# Mutating a minibinder against an acyl-CoA thioesterase

The starting design is a 64-residue minibinder, modelled against an acyl-CoA thioesterase from Oxalobacteraceae.

Target: MSQQQAIRQHESQDNPQQDQHQDPQQTARRQKALQDLQHNLKQVPSQDARPVHVMRQAIRWGDMDAFGHVNNTVYFRYMETARIAFLEQAAGAFDAAGEGPVIVTAYCNFGKQLTYPGEIEVRTFAGPAGRSSFEVTHEIRLVDADGEAGDVHAAGGGKVVWVDYKAEKSVPLPAALKAMLPAAA

Starting binder: GEETLTLEKGNYLLVLIFDKEEKKAVLEIYRDPDSKDPFFIAIFPAPNLDEPKEAIEKMAKSLD

A model of the two together, with the target as the first chain:
């Protein structure tokens, strides 16, 4: 049976301004990120690692779409809120005039739907430090009536790179942040 | 402008959306063509469609 289904390109126009080669370092970074996405597609929720940060957030009525469930794009906001809280705890405040985080890739595996009203617990996990980057993952769990975090409803993450915002270049991770990351295996 | 590609693998539907101005790709994967919401979304930088096209095919092999 053919695995190839219809691949459709709705519209394509040549734009000469898009034919710029990236430097080899950026190309390698993109290729690695794409390989990591293939790996993360296979990830199941929840791991036995210890989280580096845990926070709770309310589900808001306005988070839901017209079909009565939290819109999938909002899950990225829940994860971002937790990620920024972790990074501020670990590295202090950052602003656009200096150095700080950017997320290069983002992904989410949506297991179970969320609805208003409710409360979620977002657990943040971090991988080992690279020079300027590290992998971050998140679990989103629904808080039950007893105040305990239940089953994972979604899991996602991405790659964080520390940059000089003005120079638009990667810079080394802050020492305080590296101290909170696990040791390389 | 945006360009959109679709690929079917078994019952899965993979949708790749590329934004030329932002140099950004979004991949959505649905459990079947009738699903209202994807079960997986990924957002990543891309200079053009070439690398994302290869990536979507590799990701389709991971489904099952």
């Amino acid at each position: 049976m053919s695995q190839q289904q219809a691949i459709r390109q709705h519209e394509s126009q040549d734009n000469p301004q898009q034919d710029q080669h990236q430097d080899p370092q950026q190309t390698a970074r993109r290729q690695k990120a794409l390989q990591d996405l293939q790996h993360n597609l296979k990830q199941v929720p929840s791991q036995d690692a210890r989280p580096v940060h845990v926070m709770r957030q309310a589900i808001r009525w306005g988070d839901m779409d017209a079909f009565g469930h939290v819109n999938n794009t909002v899950y990225f906001r829940y994860m971002e809120t937790a990620r920024i809280a972790f990074l501020e705890q670990a590295a202090g405040a950052f602003d656009a005039a200096g150095e700080g985080p950017v997320i290069v890739t983002a992904y989410c595996n949506f297991g179970k739907q969320l609805t208003y009203p409710g409360e979620i617990e977002v657990r943040t996990f971090a991988g080992p430090a690279g020079r300027s980057s590290f992998e971050v993952t998140h679990e989103i769990r629904l808080v039950d009536a007893d105040g305990e975090a239940g089953d994972v409803h979604a899991a996602g993450g991405g790659k964080v790179v520390w940059v000089d915002y003005k120079a638009e270049k990667s810079v080394p991770l802050p020492a305080a942040l590296k101290a909170m990351l696990p040791a390389a295996a | 402008g945006e360009e959109t590609l679709t690929l079917e693998k078994g019952n899965y539907l993979l949708v790749l959306i590329f934004d030329k101005e932002e140099k950004k790709a979004v991949l959505e994967i649905y459990r079947d063509p009738d699903s209202k919401d994807p079960f997986f979304i990924a957002i990543f930088p891309a200079p053009n469609l070439d690398e994302p096209k290869e990536a979507i095919e590799k990701m389709a092999k991971s489904l099952d």

The binder lays its fourth strand alongside a target strand, with F39, I41 and I43 forming backbone hydrogen bonds to the target's F110, C108 and A106. Binder residues I29, F40, F44 and M59 cover a hydrophobic patch around L37 and L41 on a target helix, while the binder's E51 forms a salt bridge with the target's R30.

Every structure and outcome here is computed rather than measured. Each variant builds on the best design so far, and its mutations are kept only if it takes the lead.

## L5F, T6Q and L7G

I'd call L5F, T6Q and L7G a heavy loser for predicted binding. In the binder's first strand, L5 and T6 only graze the target's A6–Q9 stretch, and L7 has no steady partner. The variant has no reliable pose. Glycine might destabilize the strand, but the mutations can't be judged separately.

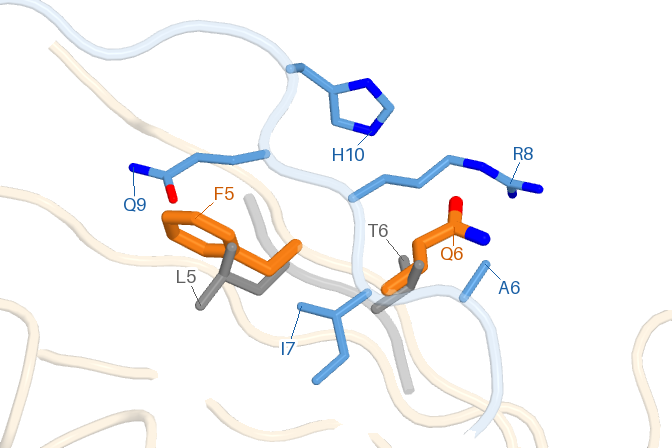
T6Q and L5F overlaid on the earlier pose near target A6–H10, with old side chains gray, new ones orange and target residues blue. The close-ups each come from a single predicted structure, whose polar contacts are dashed; the text goes by what most predictions agree on, which may be fewer bonds.

## R31Y, F39E and P45R

The binder bearing R31Y, F39E and P45R is predicted to engage the target far less tightly than the starting design. Originally, R31 brushes the target's F110, F39 pairs with its backbone, and P45 rests on target V104. No convincing placement emerges afterward. Putting charges beside these nonpolar residues is a plausible cause.

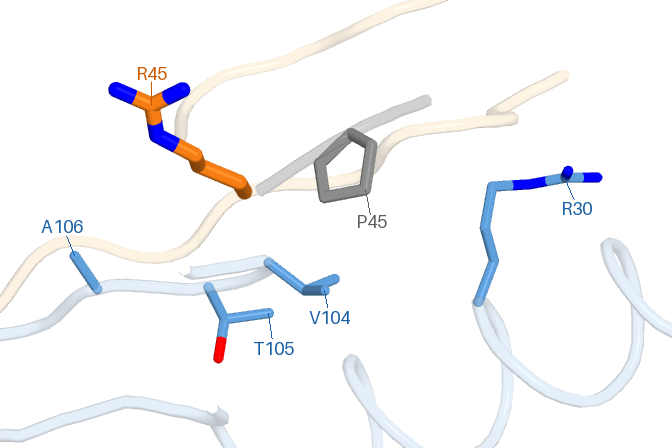
P45R overlaid on the earlier pose, with target R30 and V104–A106.

## G10A

Note on G10A: predicted binding drops sharply. This binder loop glycine has no steady target contact, so the interface doesn't explain why the pose becomes uncertain. Perhaps the loop needs a backbone shape that glycine adopts more easily than alanine.

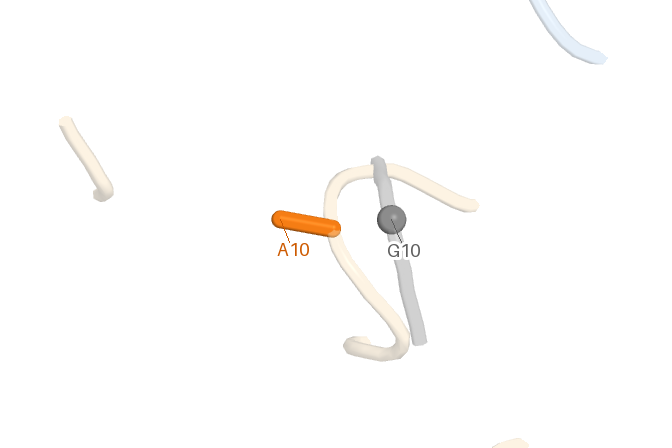
G10A overlaid on the earlier pose, with no target residue close enough to draw.

## F44V

When F44V is applied, contact with the target should strengthen. Phenylalanine in the binder's fourth strand leans on target L37, whereas valine touches both L37 and T105. As the pose shifts, binder F39 reaches target L41 and P47 gains backbone hydrogen bonding with target Q26 and R30, though E51 loses its salt bridge.

A smaller, strand-friendly side chain may let the surfaces settle together more comfortably. This becomes the best design so far.

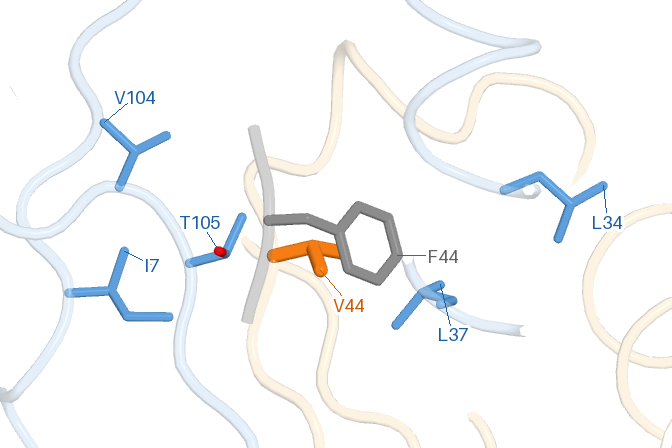
F44V among target I7, L34, L37, V104 and T105.

## E2I and D50N

The prediction for E2I with D50N is a much worse binder. Position 2 has no steady contact either way. In a binder loop, N50 lies against the target's R30, which D50 only grazed, but the shifted pose loses the bond from binder P47 to target Q26. Removing a negative charge near arginine may hurt, though E2I could also contribute.

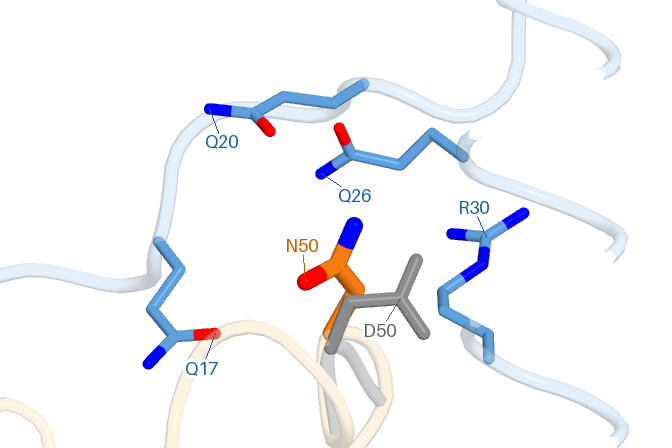
D50N near target Q17, Q20, Q26 and R30, with the old binder overlaid on the new pose.

## P38T and F40S

I'd expect P38T and F40S to lose badly on binding. The binder's P38 lightly touches target N72 and F110, while F40 spans the target's helix and strand, contacting N40, L41, Y107 and N109. The variant can't be placed with confidence. Serine is too small to fill the ring's space, making F40S the likelier suspect.

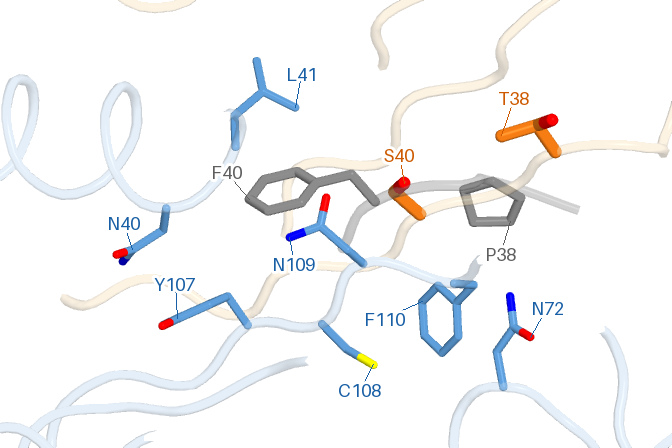
F40S and P38T overlaid on the earlier pose, with target N40, L41, N72 and Y107–F110.

## E3V, A46V and P47Q

With E3V, A46V and P47Q, the binder is predicted to hold the target more tightly than the best design so far. V3 meets target Q9, where E3 had no steady partner. Loop position 46 still has none, and Q47 keeps proline's backbone hydrogen bonding with target Q26 and R30.

The pose shifts, and binder S62 settles against target Q38. The added packing may help, but no single mutation can take the credit. All three carry forward.

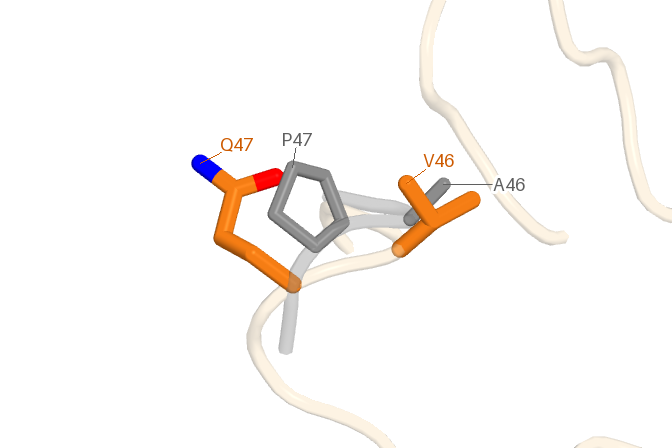
P47Q and A46V, with the old binder overlaid on the new pose and no target residue close enough to draw.

## E2K, A42P and P45E

For E2K, A42P and P45E, computed binding falls steeply. Beforehand, binder E2 pairs with the backbone of target S12, while A42 and P45 skim the target's strand. Afterward there is no dependable pose. Proline lacks a backbone NH and fits poorly mid-strand, so A42P could disrupt the sheet, although it isn't tested alone.

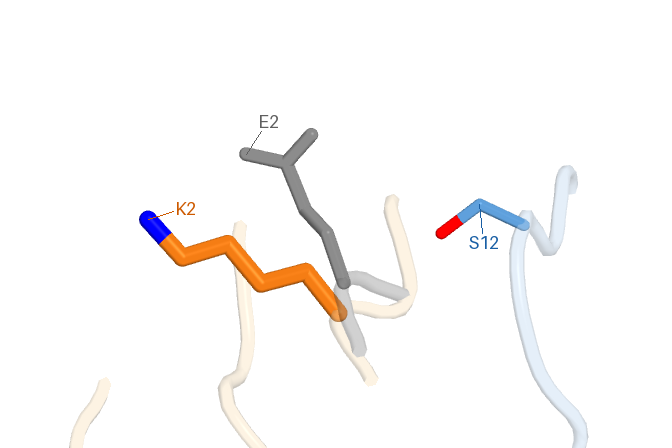
E2K overlaid on the earlier pose beside target S12.

## E57R

With E57R in place, the modelled interaction weakens. Both side chains reach from the binder's helix to target I7. Farther off, binder P45 gains contact with target R30 and A33, and Q47 with Q22. However, Q47 loses its hydrogen bonding to Q26 and R30, and binder N48 leaves target A33. The charge reversal may act indirectly, since the local contact doesn't explain the decline.

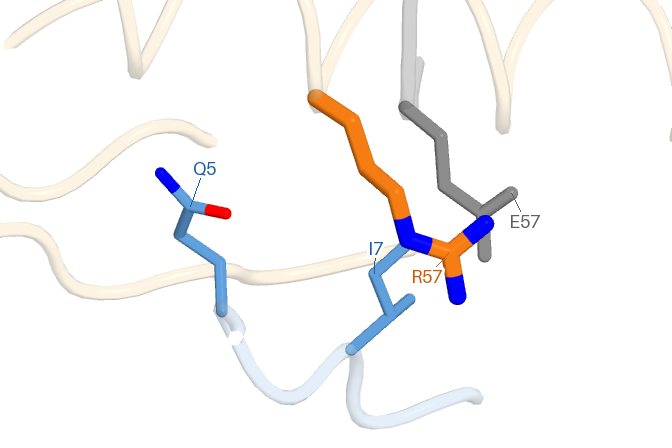
E57R beside target Q5 and I7.

## T4E and N48D

T4E and N48D together make the design bind better in the prediction. In the binder's first strand, E4 keeps threonine's backbone pairing with target H10 and also packs against that residue. Loop residue D48 rests on target A33, as asparagine did.

Binder D50 now hydrogen-bonds to target Q26 and forms a salt bridge with R30, while Q47 gives up its bond to R30 and the binder's helix loses some packing. Extra negative charge may suit this arginine-bearing target helix, though neither mutation is isolated. Both are kept.

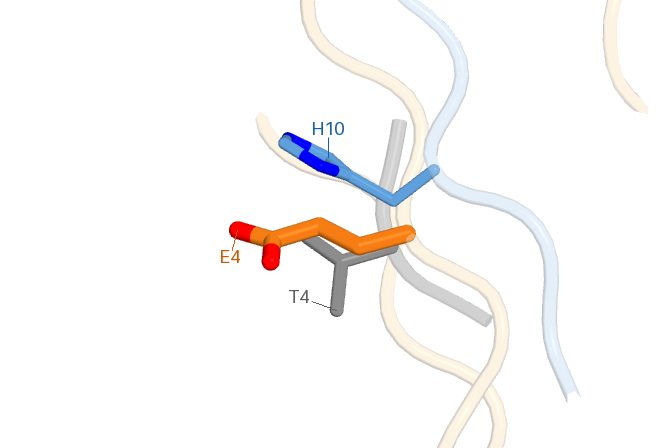
T4E beside target H10.

## F40T, P45I and D50E

I'd call F40T, P45I and D50E a major setback for predicted binding. The variant has no trustworthy pose. Binder P45 only skimmed target V104 and T105, but F40 sat against L41 and Y107, and D50 engaged Q26 and R30. Losing the ring again looks costly, and the longer glutamate might also miss aspartate's partners.

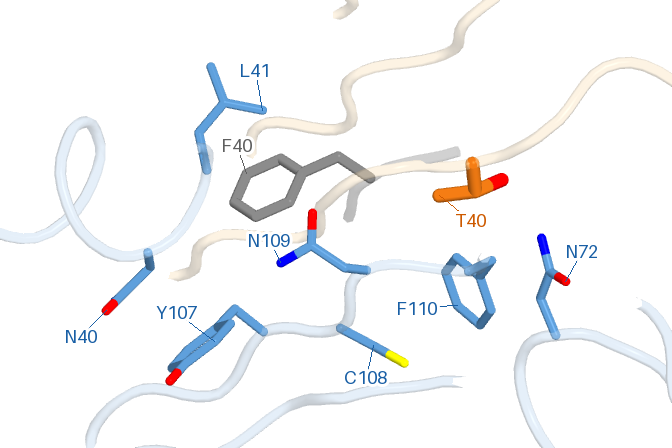
F40T overlaid on the earlier pose, with target N40, L41, N72 and Y107–F110.

## L5V, I29E and D48Y

The binder bearing L5V, I29E and D48Y is expected to grip far more weakly than the best design so far. The original residues touch target Q9, L41 and A33, respectively, and no clear pose survives their replacement. I29E could bury a charge against leucine, while tyrosine may crowd the surface at A33.

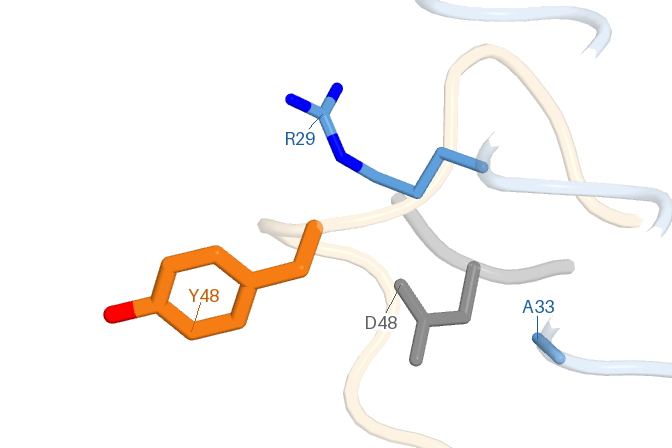
D48Y overlaid on the earlier pose near target R29 and A33.

## K20E

Note on K20E: predicted binding goes down. This binder loop lysine forms a salt bridge with target D14, whereas glutamate finds no steady partner. The pose shifts, and binder residues 4–6 lose their hold on target R8–H10. The salt bridge probably helps tether the target's N-terminal segment, which a like charge would push away.

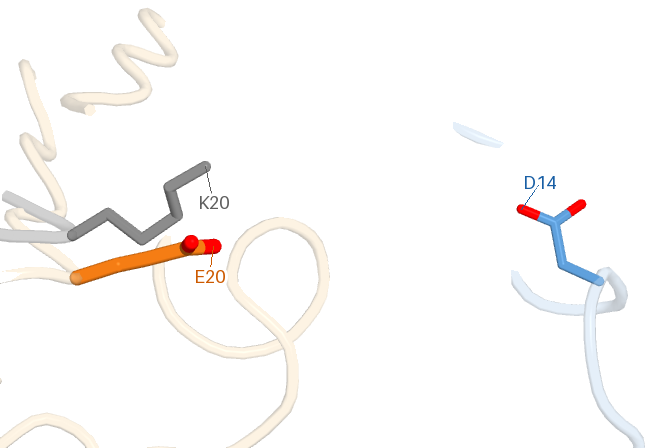
K20E near target D14.

## K20E and V44F

When K20E and V44F are combined, binding is expected to weaken. The bridge to target D14 and the binder's first-strand contacts at residues 4–6 disappear again. F44 touches target L37 in place of valine's T105, and the shifted pose adds contacts with target Q4 and R30. Restoring the ring doesn't rescue K20E, which already loses on its own.

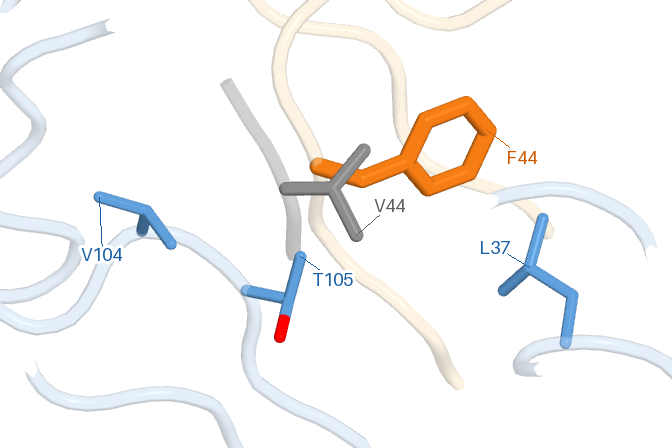
V44F among target L37, V104 and T105.

## T6W, F39V and K53S

The forecast for T6W, F39V and K53S is much poorer binding. Binder W6 loses threonine's backbone pairing with target R8. V39 stays paired with target F110 but no longer reaches L41, and position 53 brushes target Q9 either way.

The binder's helix gains some packing, but D50 lets go of target Q26 and R30. Losses across several patches may add up.

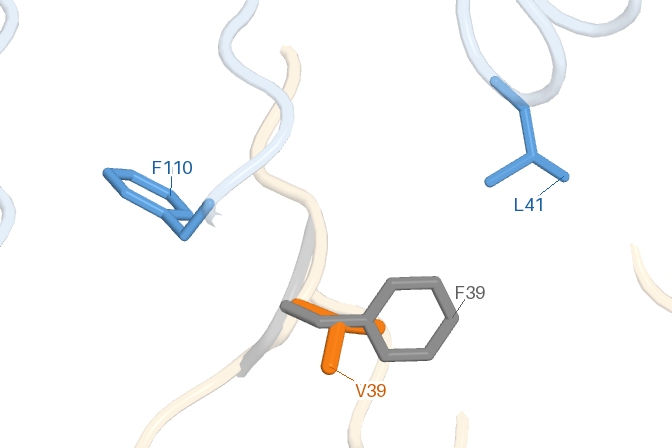
F39V near target L41 and F110.

## L5S, G10N and I41Y

I'd put L5S, G10N and I41Y far behind on predicted binding. Binder Y41 preserves isoleucine's contacts with target F76, F110 and C108. S5, however, loses target Q9, and N10 loses glycine's faint touch on Q3.

In the shifted pose, binder residues 6–8 release target A6–R8, despite new packing along the fourth strand. That suggests trouble in the first strand or its loop, without clearing I41Y.

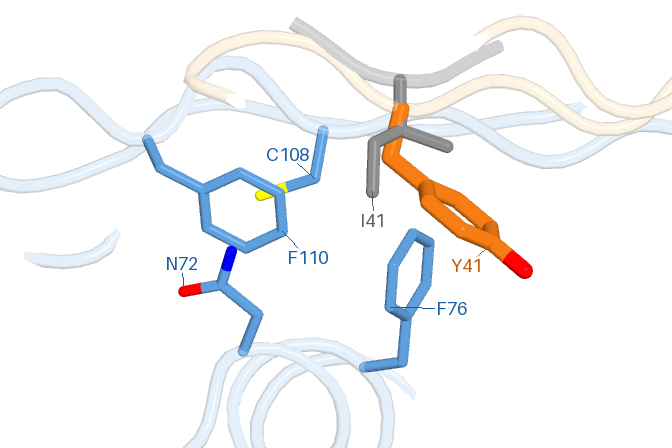
I41Y among target N72, F76, C108 and F110.

## E2K

The binder bearing only E2K is predicted to engage the target less tightly than the best design so far. Neither side chain at this N-terminal position has a steady partner. Elsewhere, binder K9 leaves target Q5 and D50 leaves Q26, while Q47 regains target R30 and M59 regains L34. These distant changes offer no direct explanation.

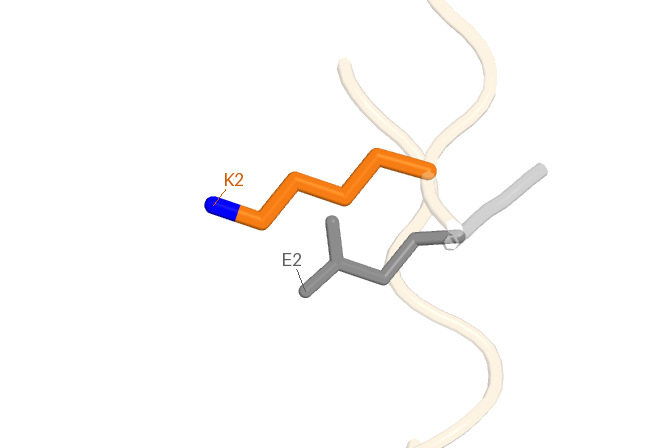
E2K, with no target residue close enough to draw.

## What this target wants from a binder

The best design overall carries E3V, T4E, F44V, A46V, P47Q and N48D. Its predicted binding is far better than the starting design's, and its interface is modelled with confidence.

Final binder: GEVELTLEKGNYLLVLIFDKEEKKAVLEIYRDPDSKDPFFIAIVPVQDLDEPKEAIEKMAKSLD

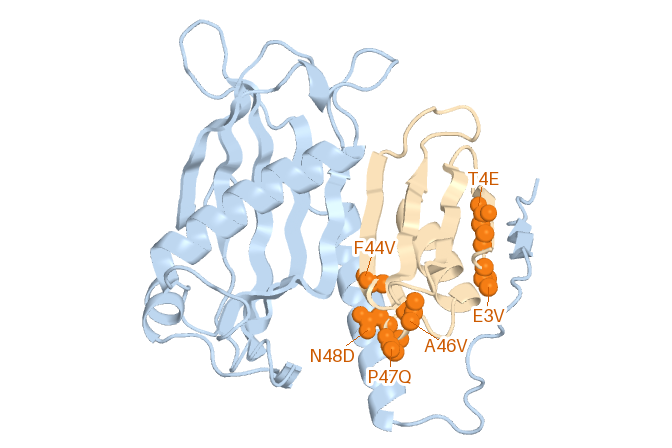
The final complex, with the target pale blue, the binder pale orange and side chains that differ from the start as orange spheres.

The predictions favor backbone pairing along two edges. Binder positions 39, 41 and 43 follow the target's A106–F110 strand, while positions 4, 6 and 8 follow its A6–H10 segment.

They also favor hydrophobic side chains around target L37 and L41, supplied by the binder's I29, F39, F40, M59 and L63, with I41 against target F76 and F110. Binder position 40 appears to suit a large ring, while position 44 does better with compact valine. The preferred charges are complementary, with binder K20 facing target D14 and binder D50 facing target R30.

Single mutations argue against alanine at binder position 10 and against charge reversals at 2, 20 and 57. Combined mutations give less certain warnings against charging the hydrophobic patch, shrinking the binder's F39 or F40, and putting glycine or proline into its pairing strands.